Student: The target is a bacterial DUF1232 domain-containing protein: MFMIFGFKRRKHPLPKFPPAIAPMFRQLCEALPEENIDEYKKEVEAALAAVREEAANNDRINLPLAEKLAERCMHLLSIYPELSEDKRALAIGAIRYFVVEEDPMSESKFAAGFDDDVKVMNHVLEELGLEDQYIELY

The starting antibody Fv, numbered sequentially along each chain, is: VH: EVQLVESGGGLVQPGGSLRLSCAASGFTISSYIIHWVRQAPGKGLEWVASINLRSGNTYYADSVKGRFTISADTSKNTAYLQMNSLRAEDTAVYYCARITPLILERALDYWGQGTLVTVSS VL: DIQMTQSPSSLSASVGDRVTITCRASQSIGSYLAWYQQKPGKAPKLLIYSASLLASGVPSRFSGSRSGTDFTLTISSLQPEDFATYYCQQYARSSQWTFGQGTKVEIK

The predicted pose of the binder on its target:
């Protein structure tokens, strides 16, 4: 890929944003007040703690990937005050996708893995111009 | 400090009207959802109405639809509950409350002190 | 409508006791359930949200759990300030917020 609009060339193509999750992701995108950032950080930490607890009894859970996702959530929160309102909404969308249960009628999303979470996060990182922070799925 | 202060309660005859106020301080209500919850003497809690000030959407319990109207004046940082066609069963302490908007949806974490409405002949 | 049924309606306990209060939803609400504590003449105080998460400033002796549509509030070692009425509340739907009828915890 050649340089367009001043962005660095990608090492690898980004995974395509899954069309099936786009409607749900758009519903999660809501700019939240920046005064509550410390509470958002606690919520990310609690979500990761829940994954760690399940992973202790289930080696099918990709804990290293969940840890990378949580690290990116924390980074988005660290820059949150500097983001425009539309970029704040995208950041919250990616964080909610990691933290929130998809359906109150279903079991934990841990059983479904984190590949879709990574695709959503990488799309948001691209929109924010943070391509050097993409999560590699390999 | 986040505070919610209700006012406007009092004694009213059946069929009468009252307007309750919920004055907010420590936050700007235009970014929040404001709720009214009531409690009849010696009874449990009952949700009454909500207004989402970002979207303008309002919601009502079936027991009050058509009689109560929730609204707000963002210039005064105040929400209102207009109560018309009051009945004896509307006698209660009325609380206003809000949810802190977080990643996970939290329930009502800030409440006012309540204002008493008595509907009696 | 989603009905929330609490049990017991009241209980008597001593300081130091383990107290368990249950709440059943008439249909699935996921983890969208809260617990409140209310003392006479006071507004309710949020204890637990999302079925199991402690609100800020709530002592760790309080815990919440979920099994399907059954939810439990546990006080691991009852303290004098815990004598109060406790309410569960579902918030899974924006137009149907319902509370349980309450459980009064009294001194034995």
């Amino acid at each position: 890929m050649f340089m367009i609009f001043g962005f660095k060339r990608r090492k690898h193509p980004l995974p395509k944003f899954p069309p099936a999750i786009a409607p749900m992701f758009r519903q999660l995108c809501e700019a939240l007040p920046e005064e509550n950032i410390d509470e958002y950080k606690k919520e990310v930490e609690a979500a990761l703690a829940a994954v760690r607890e399940e992973a202790a009894n289930n080696d099918r859970i990709n804990l290293p990937l969940a840890e990378k996702l949580a690290e990116r959530c924390m980074h988005l929160l660290s820059i949150y005050p500097e983001l425009s309102e539309d970029k704040r909404a995208l950041a919250i969308g990616a964080i909610r996708y990691f933290v929130v249960e998809e359906d109150p009628m279903s079991e934990s999303k841990f059983a479904a893995g984190f590949d879709d979470d990574v695709k959503v996060m990488n799309h948001v990182l691209e929109e924010l111009g943070l391509e050097d922070q993409y999560i590699e799925l390999y | 400090e986040v505070q919610l202060v209700e006012s406007g309660g009092g004694l009213v005859q059946p069929g009468g009207s009252l307007r309750l106020s919920c004055a907010a301080s420590g936050f700007t209500i235009s970014s929040y959802i404001i709720h009214w919850v009531r409690q009849a003497p010696g009874k449990g809690l009952e949700w009454v109405a909500s207004i989402n000030l970002r979207s303008g959407n309002t919601y009502y319990a079936d027991s009050v639809k058509g009689r109560f109207t929730i609204s707000a004046d963002t210039s005064k940082n105040t929400a209102y509950l207009q109560m018309n066609s009051l009945r004896a069963e509307d006698t209660a302490v009325y609380y206003c409350a809000r949810i802190t908007p977080l990643i996970l949806e939290r329930a009502l974490d800030y409440w006012g002190q309540g204002t008493l409405v008595t509907v009696s002949s | 409508d989603i009905q929330m049924t609490q049990s017991p309606s009241s209980l008597s306990a001593s300081v130091g006791d383990r107290v368990t209060i249950t709440c059943r939803a008439s249909q699935s609400i996921g983890s969208y359930l809260a617990w409140y504590q209310q003392k006479p003449g006071k507004a309710p105080k949020l204890l637990i949200y999302s079925a199991s998460l402690l609100a800020s400033g709530v002592p760790s002796r309080f815990s919440g759990s979920r099994s399907g549509t059954d939810f439990t509030l546990t006080i691991s070692s009852l303290q004098p300030e815990d004598f109060a009425t406790y309410y569960c509340q579902q918030y899974a739907r924006s137009s149907q917020w319902t509370f349980g009828q309450g459980t009064k915890v009294e001194i034995k």

Tutor: All structures and outcomes here are computed, so each verdict comes from a prediction rather than an assay.

Student: The first mutant is heavy-chain R54K+E105S with light-chain A55Q. Arg54 grazes target Glu30, while the other two have no steady contact. How would you describe the impact on binding?

Tutor: Positive, most likely, and it becomes the template. Lys54 brushes target Ala31, Ser105 gains a backbone hydrogen bond with target Glu43, and Gln55 makes no lasting contact. Heavy-chain Pro101 leaves target Pro33. Removing a negative charge near Glu43 may help, but this mutant cannot apportion credit.

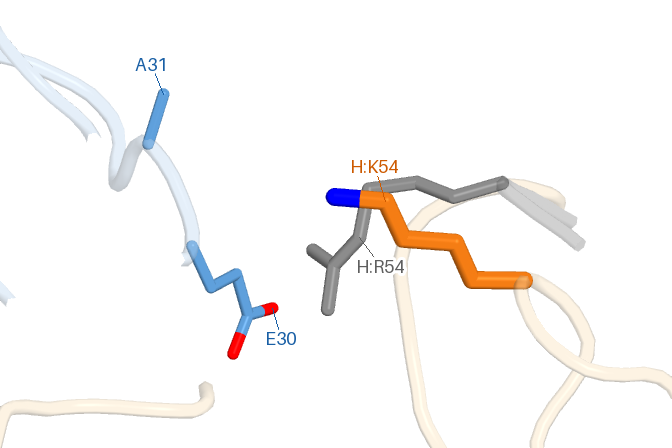
Heavy-chain R54K near target Glu30 and Ala31, with the old side chain gray, the new one orange and target residues blue. The close-ups each come from a single predicted structure, whose polar contacts are dashed; some don't hold up in repeat predictions, and the text doesn't count them.

Student: Heavy-chain Leu102 packs against target Asn36, Glu39, Tyr40 and Glu43, with a backbone hydrogen bond to Arg96. Light-chain Leu53 rests on target Glu43 and Ala46, and light-chain Ala92 has no steady contact. Would heavy-chain L102M with light-chain L53N+A92G make binding worse or better?

Tutor: Worse, by prediction. Met102 loses Asn36, Asn53 only skims Ala46, and Gly92 makes no contact. Thinner packing is plausible, though any of the three could be responsible.

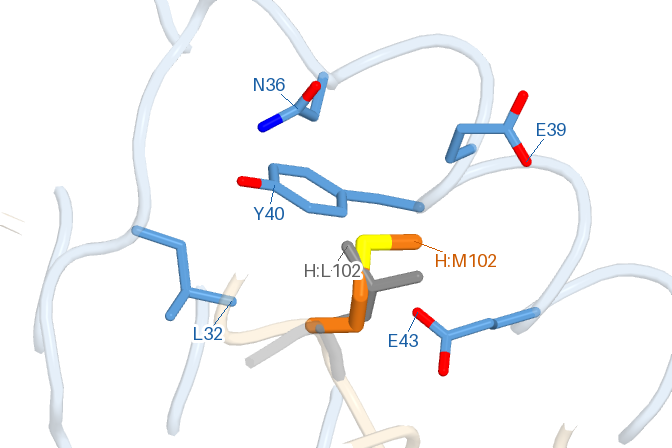
Heavy-chain L102M with target Asn36, Glu39, Tyr40 and Glu43.

Student: Heavy-chain Ile103 sits against target Tyr40, Glu43, Ile92, Ile95, Arg96 and Val99, with backbone hydrogen bonds to Glu43 and Arg96. Does I103T make a better or a worse binder?

Tutor: A far worse one is predicted, with no reliable pose. Threonine keeps the branching but is smaller and polar, so it probably cannot satisfy this largely hydrophobic pocket.

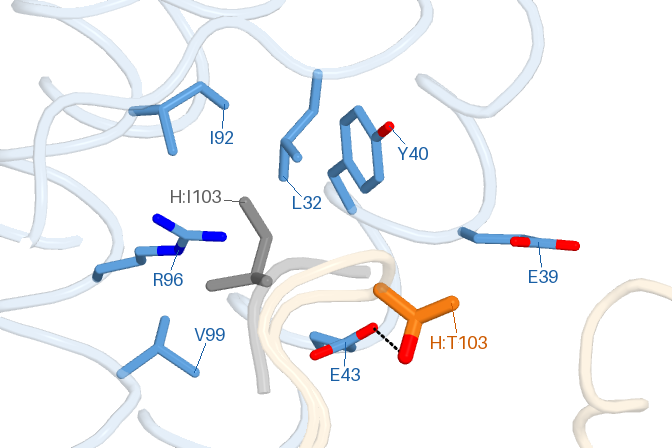
Heavy-chain I103T among target Tyr40, Glu43, Ile92, Arg96 and Val99.

Student: Next is heavy-chain L102P+S105A with light-chain S31D. Leu102 has its packing and Arg96 bond, Ser105 bonds with target Glu43, and Ser31 hydrogen-bonds to target Glu101 through backbone and side chain. Is this mutant worse than the template?

Tutor: Yes, far worse in the prediction, which finds no dependable placement. Proline may distort the loop, and aspartate may repel Glu101, but neither is isolated from the loss of Ser105.

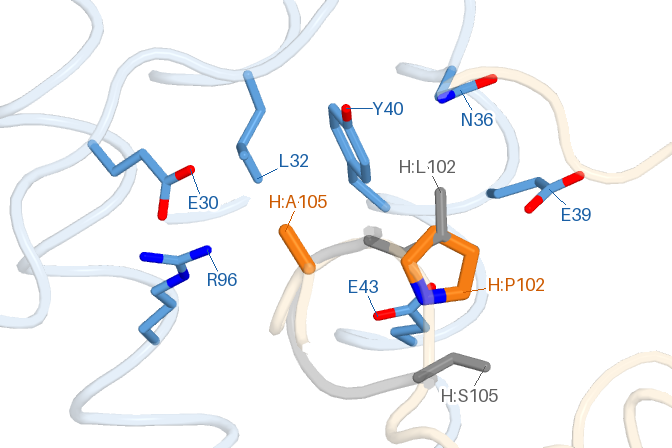
Heavy-chain L102P+S105A near target Glu39, Tyr40, Glu43 and Arg96.

Student: Heavy-chain L102F alone replaces the leucine lying on target Asn36, Glu39, Tyr40 and Glu43. Keep or toss?

Tutor: Toss; predicted binding worsens. Phe102 retains the Arg96 backbone bond and most of the packing, but loses Glu43. A flat ring may fit this surface less well than branched leucine.

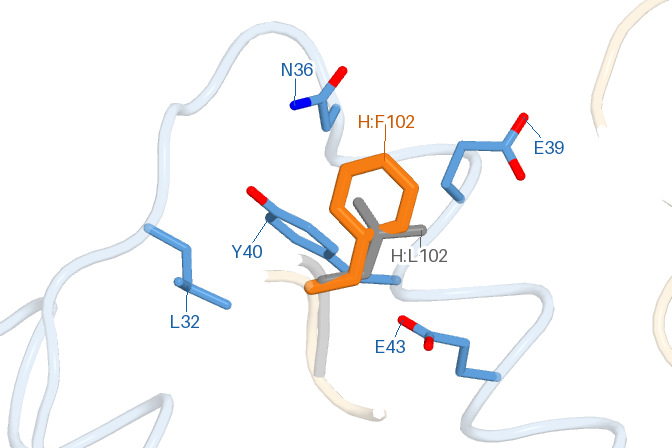
Heavy-chain L102F beside target Asn36, Glu39, Tyr40 and Glu43.

Student: Light-chain S31R replaces the serine bonded to target Glu101. What is its impact on binding?

Tutor: Negative, most likely. Both the backbone and side-chain bonds disappear, and Arg31 merely grazes target Ala46, Ala47, Ala50, Val99 and Glu101. Heavy-chain Leu104 and light-chain Tyr49 gain packing on target Glu43, without compensating. A short, well-placed hydroxyl seems more useful than an opposite charge.

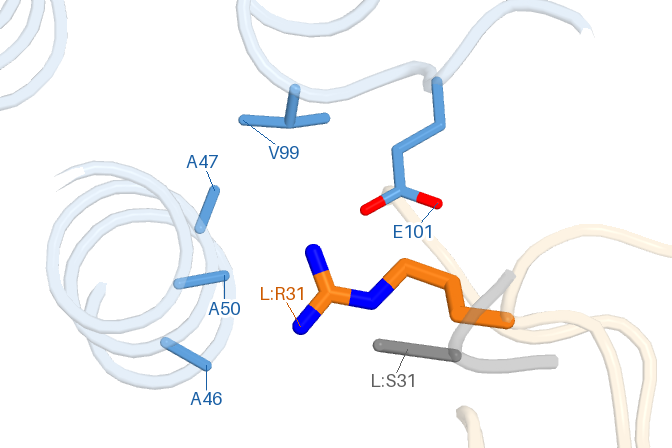
Light-chain S31R with target Ala46, Ala47, Ala50, Val99 and Glu101.

Student: Heavy-chain Lys54 lightly touches target Ala31. Hypothetically, would going back with K54R be worse or better?

Tutor: Worse, as modelled. Arginine touches Ala31 just as lightly, so the contacts do not explain it. Still, this isolates one of the first mutant's changes and supports lysine.

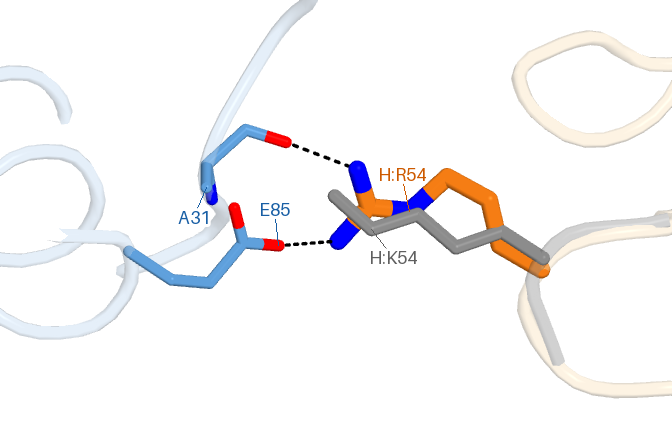
Heavy-chain K54R near target Ala31 and Glu85, with the old binder laid onto the new pose.

Student: Now take heavy-chain L102E with light-chain S31G+L53Q. Leu102 packs around target Glu39 and Glu43, Ser31 bonds to Glu101, and Leu53 covers Glu43 and Ala46. A better or a worse binder?

Tutor: A much worse one is expected, and no convincing complex emerges. Glutamate would face the target's acidic helix, glycine lacks the hydroxyl, and glutamine is more polar than leucine. Any of these could contribute.

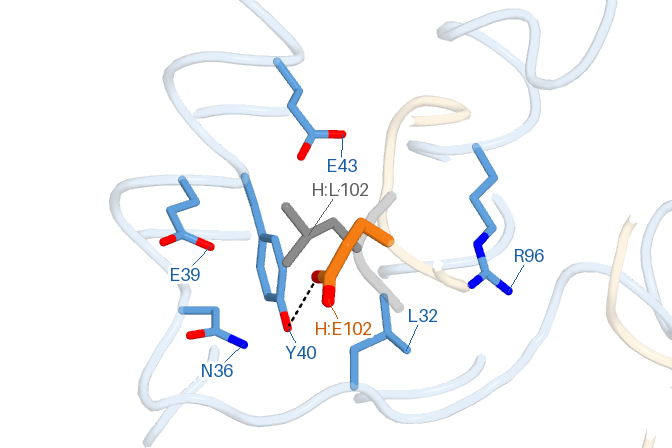
Heavy-chain L102E near target Glu39, Tyr40, Glu43 and Arg96.

Student: Light-chain Ala92 has no steady target contact. Is A92G on its own worse than the template?

Tutor: Yes, it is predicted to be worse. Gly92 makes no contact either, but the pose shifts and heavy-chain Leu104 gains packing on target Glu43. Glycine may loosen the loop, which could also account for some of the loss in the mutant carrying L102M.

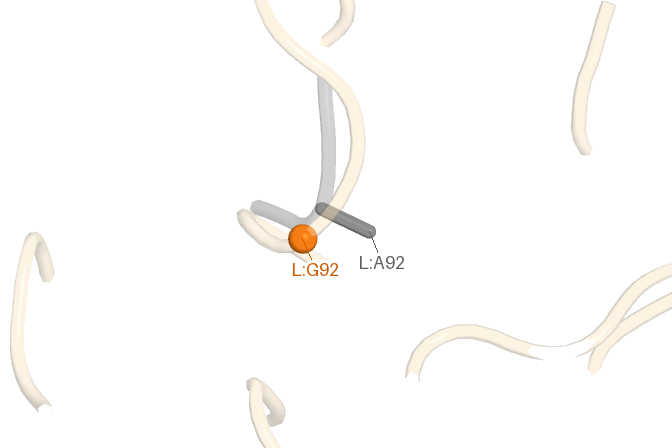
Light-chain A92G, with the old binder laid onto the new pose and no target residue close enough to draw.

Student: Light-chain Ile29 just reaches target Pro104. I29P: keep or toss?

Tutor: Toss; computed binding weakens. Pro29 loses that touch, and light-chain Leu53 comes off target Ala46, although heavy-chain Pro101 and Leu104 gain packing on target Pro33 and Glu43, respectively. Proline may reshape the loop that carries Ser31.

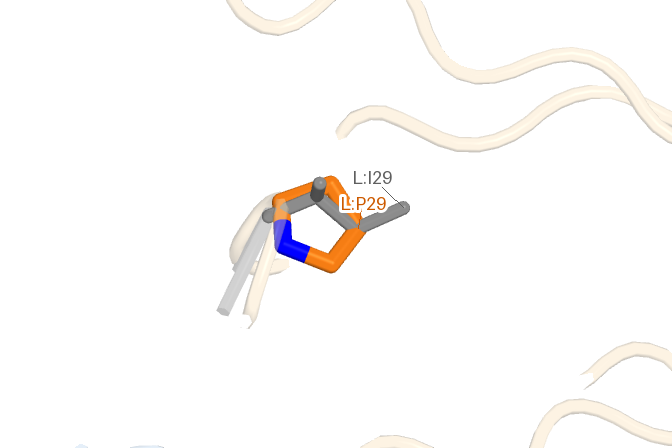
Light-chain I29P, with the old binder laid onto the new pose and no target residue within drawing range.

Student: What about heavy-chain L102N+I103F with light-chain I29V? Leu102 lies along the target's Glu39 helix, Ile103 fills the pocket by Ile92, and Ile29 brushes Pro104. What is the impact?

Tutor: Strongly negative, most likely, with no trustworthy pose. Asparagine gives up hydrophobic surface and phenylalanine may crowd the pocket, but the three changes cannot be separated.

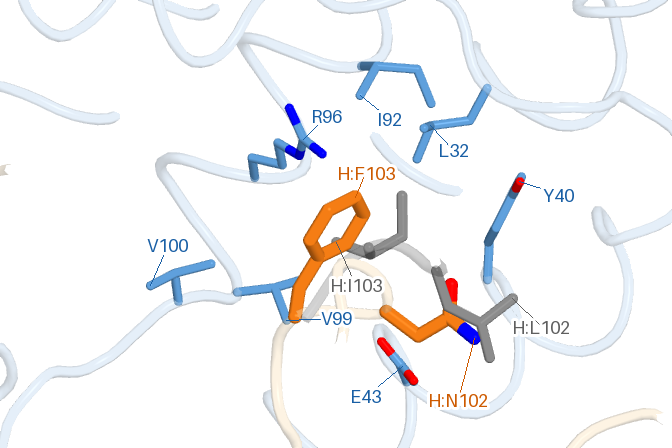
Heavy-chain L102N+I103F among target Tyr40, Glu43, Ile92, Arg96 and Val99.

Student: Would heavy-chain I103Y alone, replacing the isoleucine between target Tyr40, Ile92 and Val99, make binding worse or better?

Tutor: Far worse, in the prediction, and the binder finds no secure position. Tyrosine is probably too bulky. Taken with threonine, this suggests the pocket needs both the right size and a nonpolar surface.

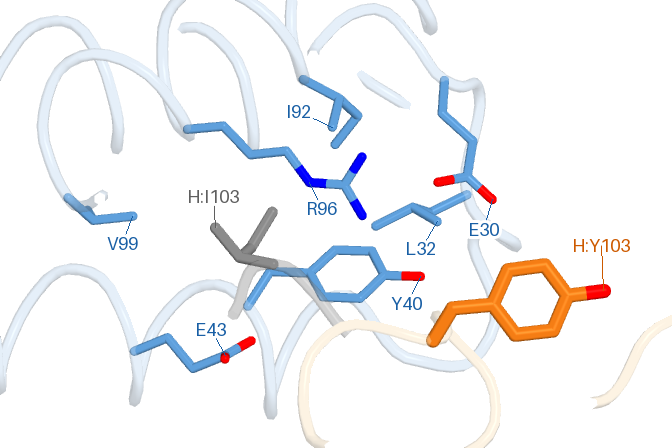
Heavy-chain I103Y laid onto the earlier design's pose, near target Tyr40, Ile92, Arg96 and Val99.

Student: Light-chain Ser50 makes only glancing contact with target Glu43. Does S50L give a better or a worse binder?

Tutor: A better one is predicted, and it becomes the template. Leu50 packs against Glu43. Glutamate has a nonpolar stem below its charged tip, and leucine probably covers that better than serine can.

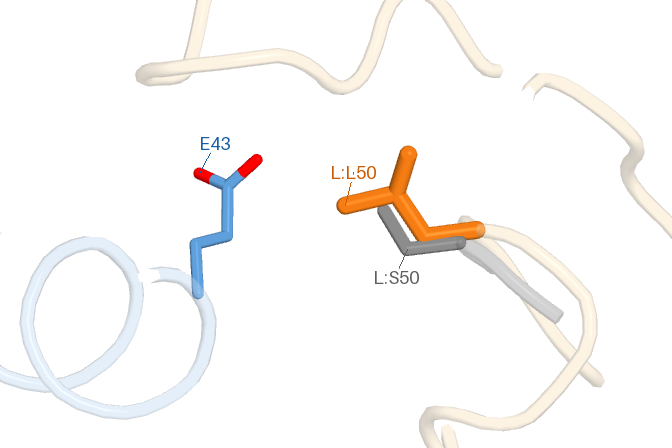
Light-chain S50L beside target Glu43.

Student: In this template, heavy-chain Pro101 rests on target Leu32. Is the P101D mutant worse?

Tutor: Yes, far worse as computed. The pose shifts, and Asp101 only grazes target Arg96. Heavy-chain Leu102 loses target Glu39 and Glu43, and heavy-chain Lys54 loses the hydrogen bond it makes in this template to target Ala31's backbone. New contacts from heavy-chain Tyr59 to target Glu102 and heavy-chain Leu104 to Glu43 do not compensate. Proline probably holds the loop in shape.

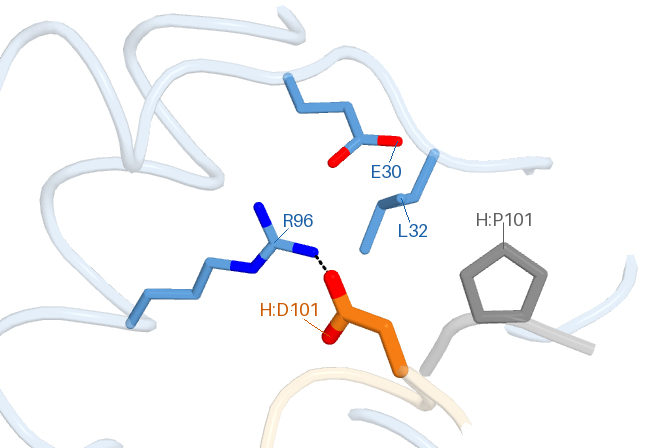
Heavy-chain P101D near target Glu30, Leu32 and Arg96.

Student: Light-chain Ser28 packs against target Pro104. S28M: keep or toss?

Tutor: Either; predicted binding is about the same, so the template stays. Met28 only skims Pro104, and light-chain Tyr32 loses packing on target Glu101. This position may be too peripheral to matter much.

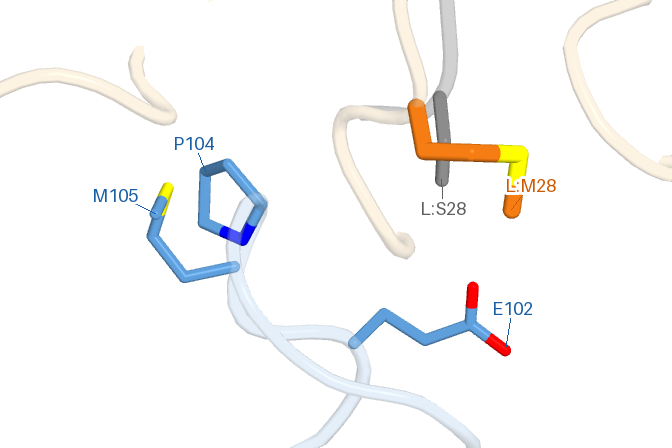
Light-chain S28M near target Glu102, Pro104 and Met105.

Student: Consider heavy-chain Y32N+I103E+R106E. Tyr32 hydrogen-bonds to target Glu35, Ile103 occupies its pocket, and Arg106 forms a salt bridge with target Glu30 while sitting near the like-charged Arg96. What is the impact?

Tutor: Very negative, most likely, with no credible pose. Glu103 would bury a charge beside target Glu43, and Glu106 could repel Glu30. Shortening Tyr32 may also cost its bond, so blame remains unassigned.

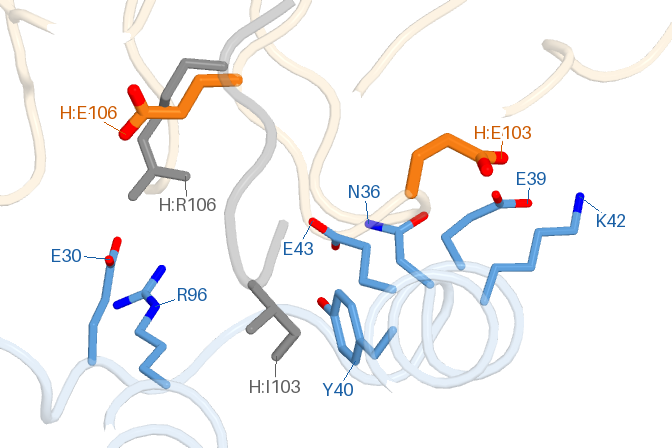
Heavy-chain I103E+R106E laid onto the earlier design's pose, near target Glu30, Tyr40, Glu43 and Arg96.

Student: Heavy-chain Leu104 packs on target Val99 and Val100, with a backbone hydrogen bond to Glu43. Would L104V make binding worse or better?

Tutor: Better, by prediction, and it becomes the template. Val104 keeps those contacts, while heavy-chain Ile103 regains packing on Val99, which the previous template lacks. The smaller side chain may let its neighbor settle more snugly.

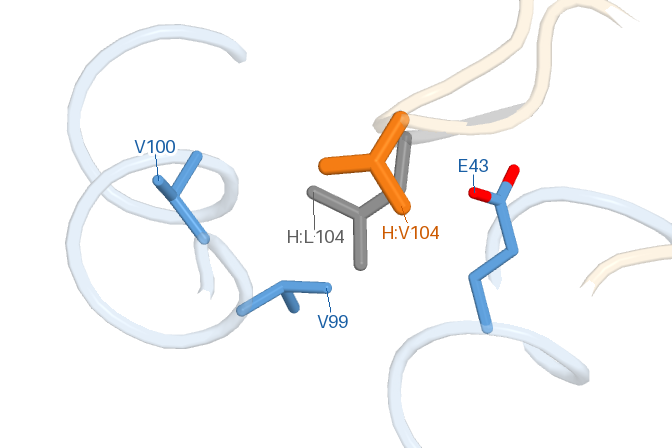
Heavy-chain L104V with target Glu43, Val99 and Val100.

Student: Which design is best overall?

Tutor: That last mutant, predicted to bind far better than the start. It carries heavy-chain R54K+L104V+E105S and light-chain S50L+A55Q: VH: EVQLVESGGGLVQPGGSLRLSCAASGFTISSYIIHWVRQAPGKGLEWVASINLKSGNTYYADSVKGRFTISADTSKNTAYLQMNSLRAEDTAVYYCARITPLIVSRALDYWGQGTLVTVSS VL: DIQMTQSPSSLSASVGDRVTITCRASQSIGSYLAWYQQKPGKAPKLLIYLASLLQSGVPSRFSGSRSGTDFTLTISSLQPEDFATYYCQQYARSSQWTFGQGTKVEIK

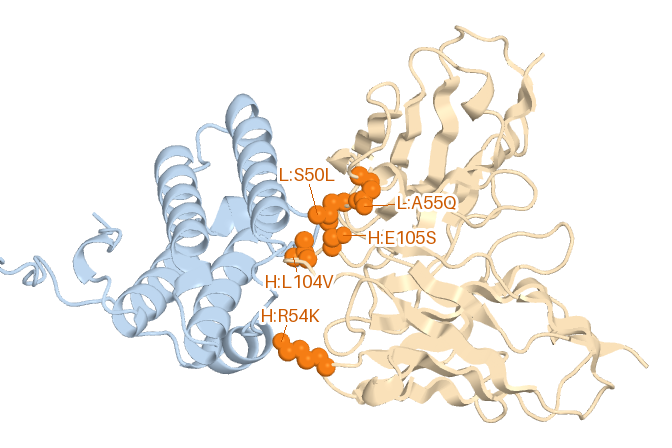
The final complex, with the target pale blue, the binder pale orange and side chains that differ from the start as orange spheres.

Student: So what does this target want from a binder?

Tutor: The predictions favor a compact, mostly hydrophobic heavy-chain CDR3 against the target's helices. Ile103 is central, filling the pocket of target Tyr40, Ile92, Ile95 and Val99. Around it, they favor proline at 101, leucine at 102, valine at 104 and serine at 105, with backbone hydrogen bonds to target Glu43 and Arg96. Heavy-chain position 54 prefers lysine to arginine.

On the light chain, they favor leucine at 50 against target Glu43 and a small hydrogen-bonding serine at 31 for target Glu101, which light-chain Tyr32 and Arg66 also engage. Light-chain Tyr49 bonds to target Glu39, and Leu53 covers target Ala46, though neither is tested alone.

They argue against polar or aromatic replacements at heavy-chain 103, phenylalanine at 102 and aspartate at 101, and against light-chain arginine at 31, proline at 29 or glycine at 92. Every mutant adding an acidic residue fares much worse, although most carry other changes too. On this glutamate-rich surface, shape and well-placed hydrogen bonds appear to count for more than simply adding positive charge.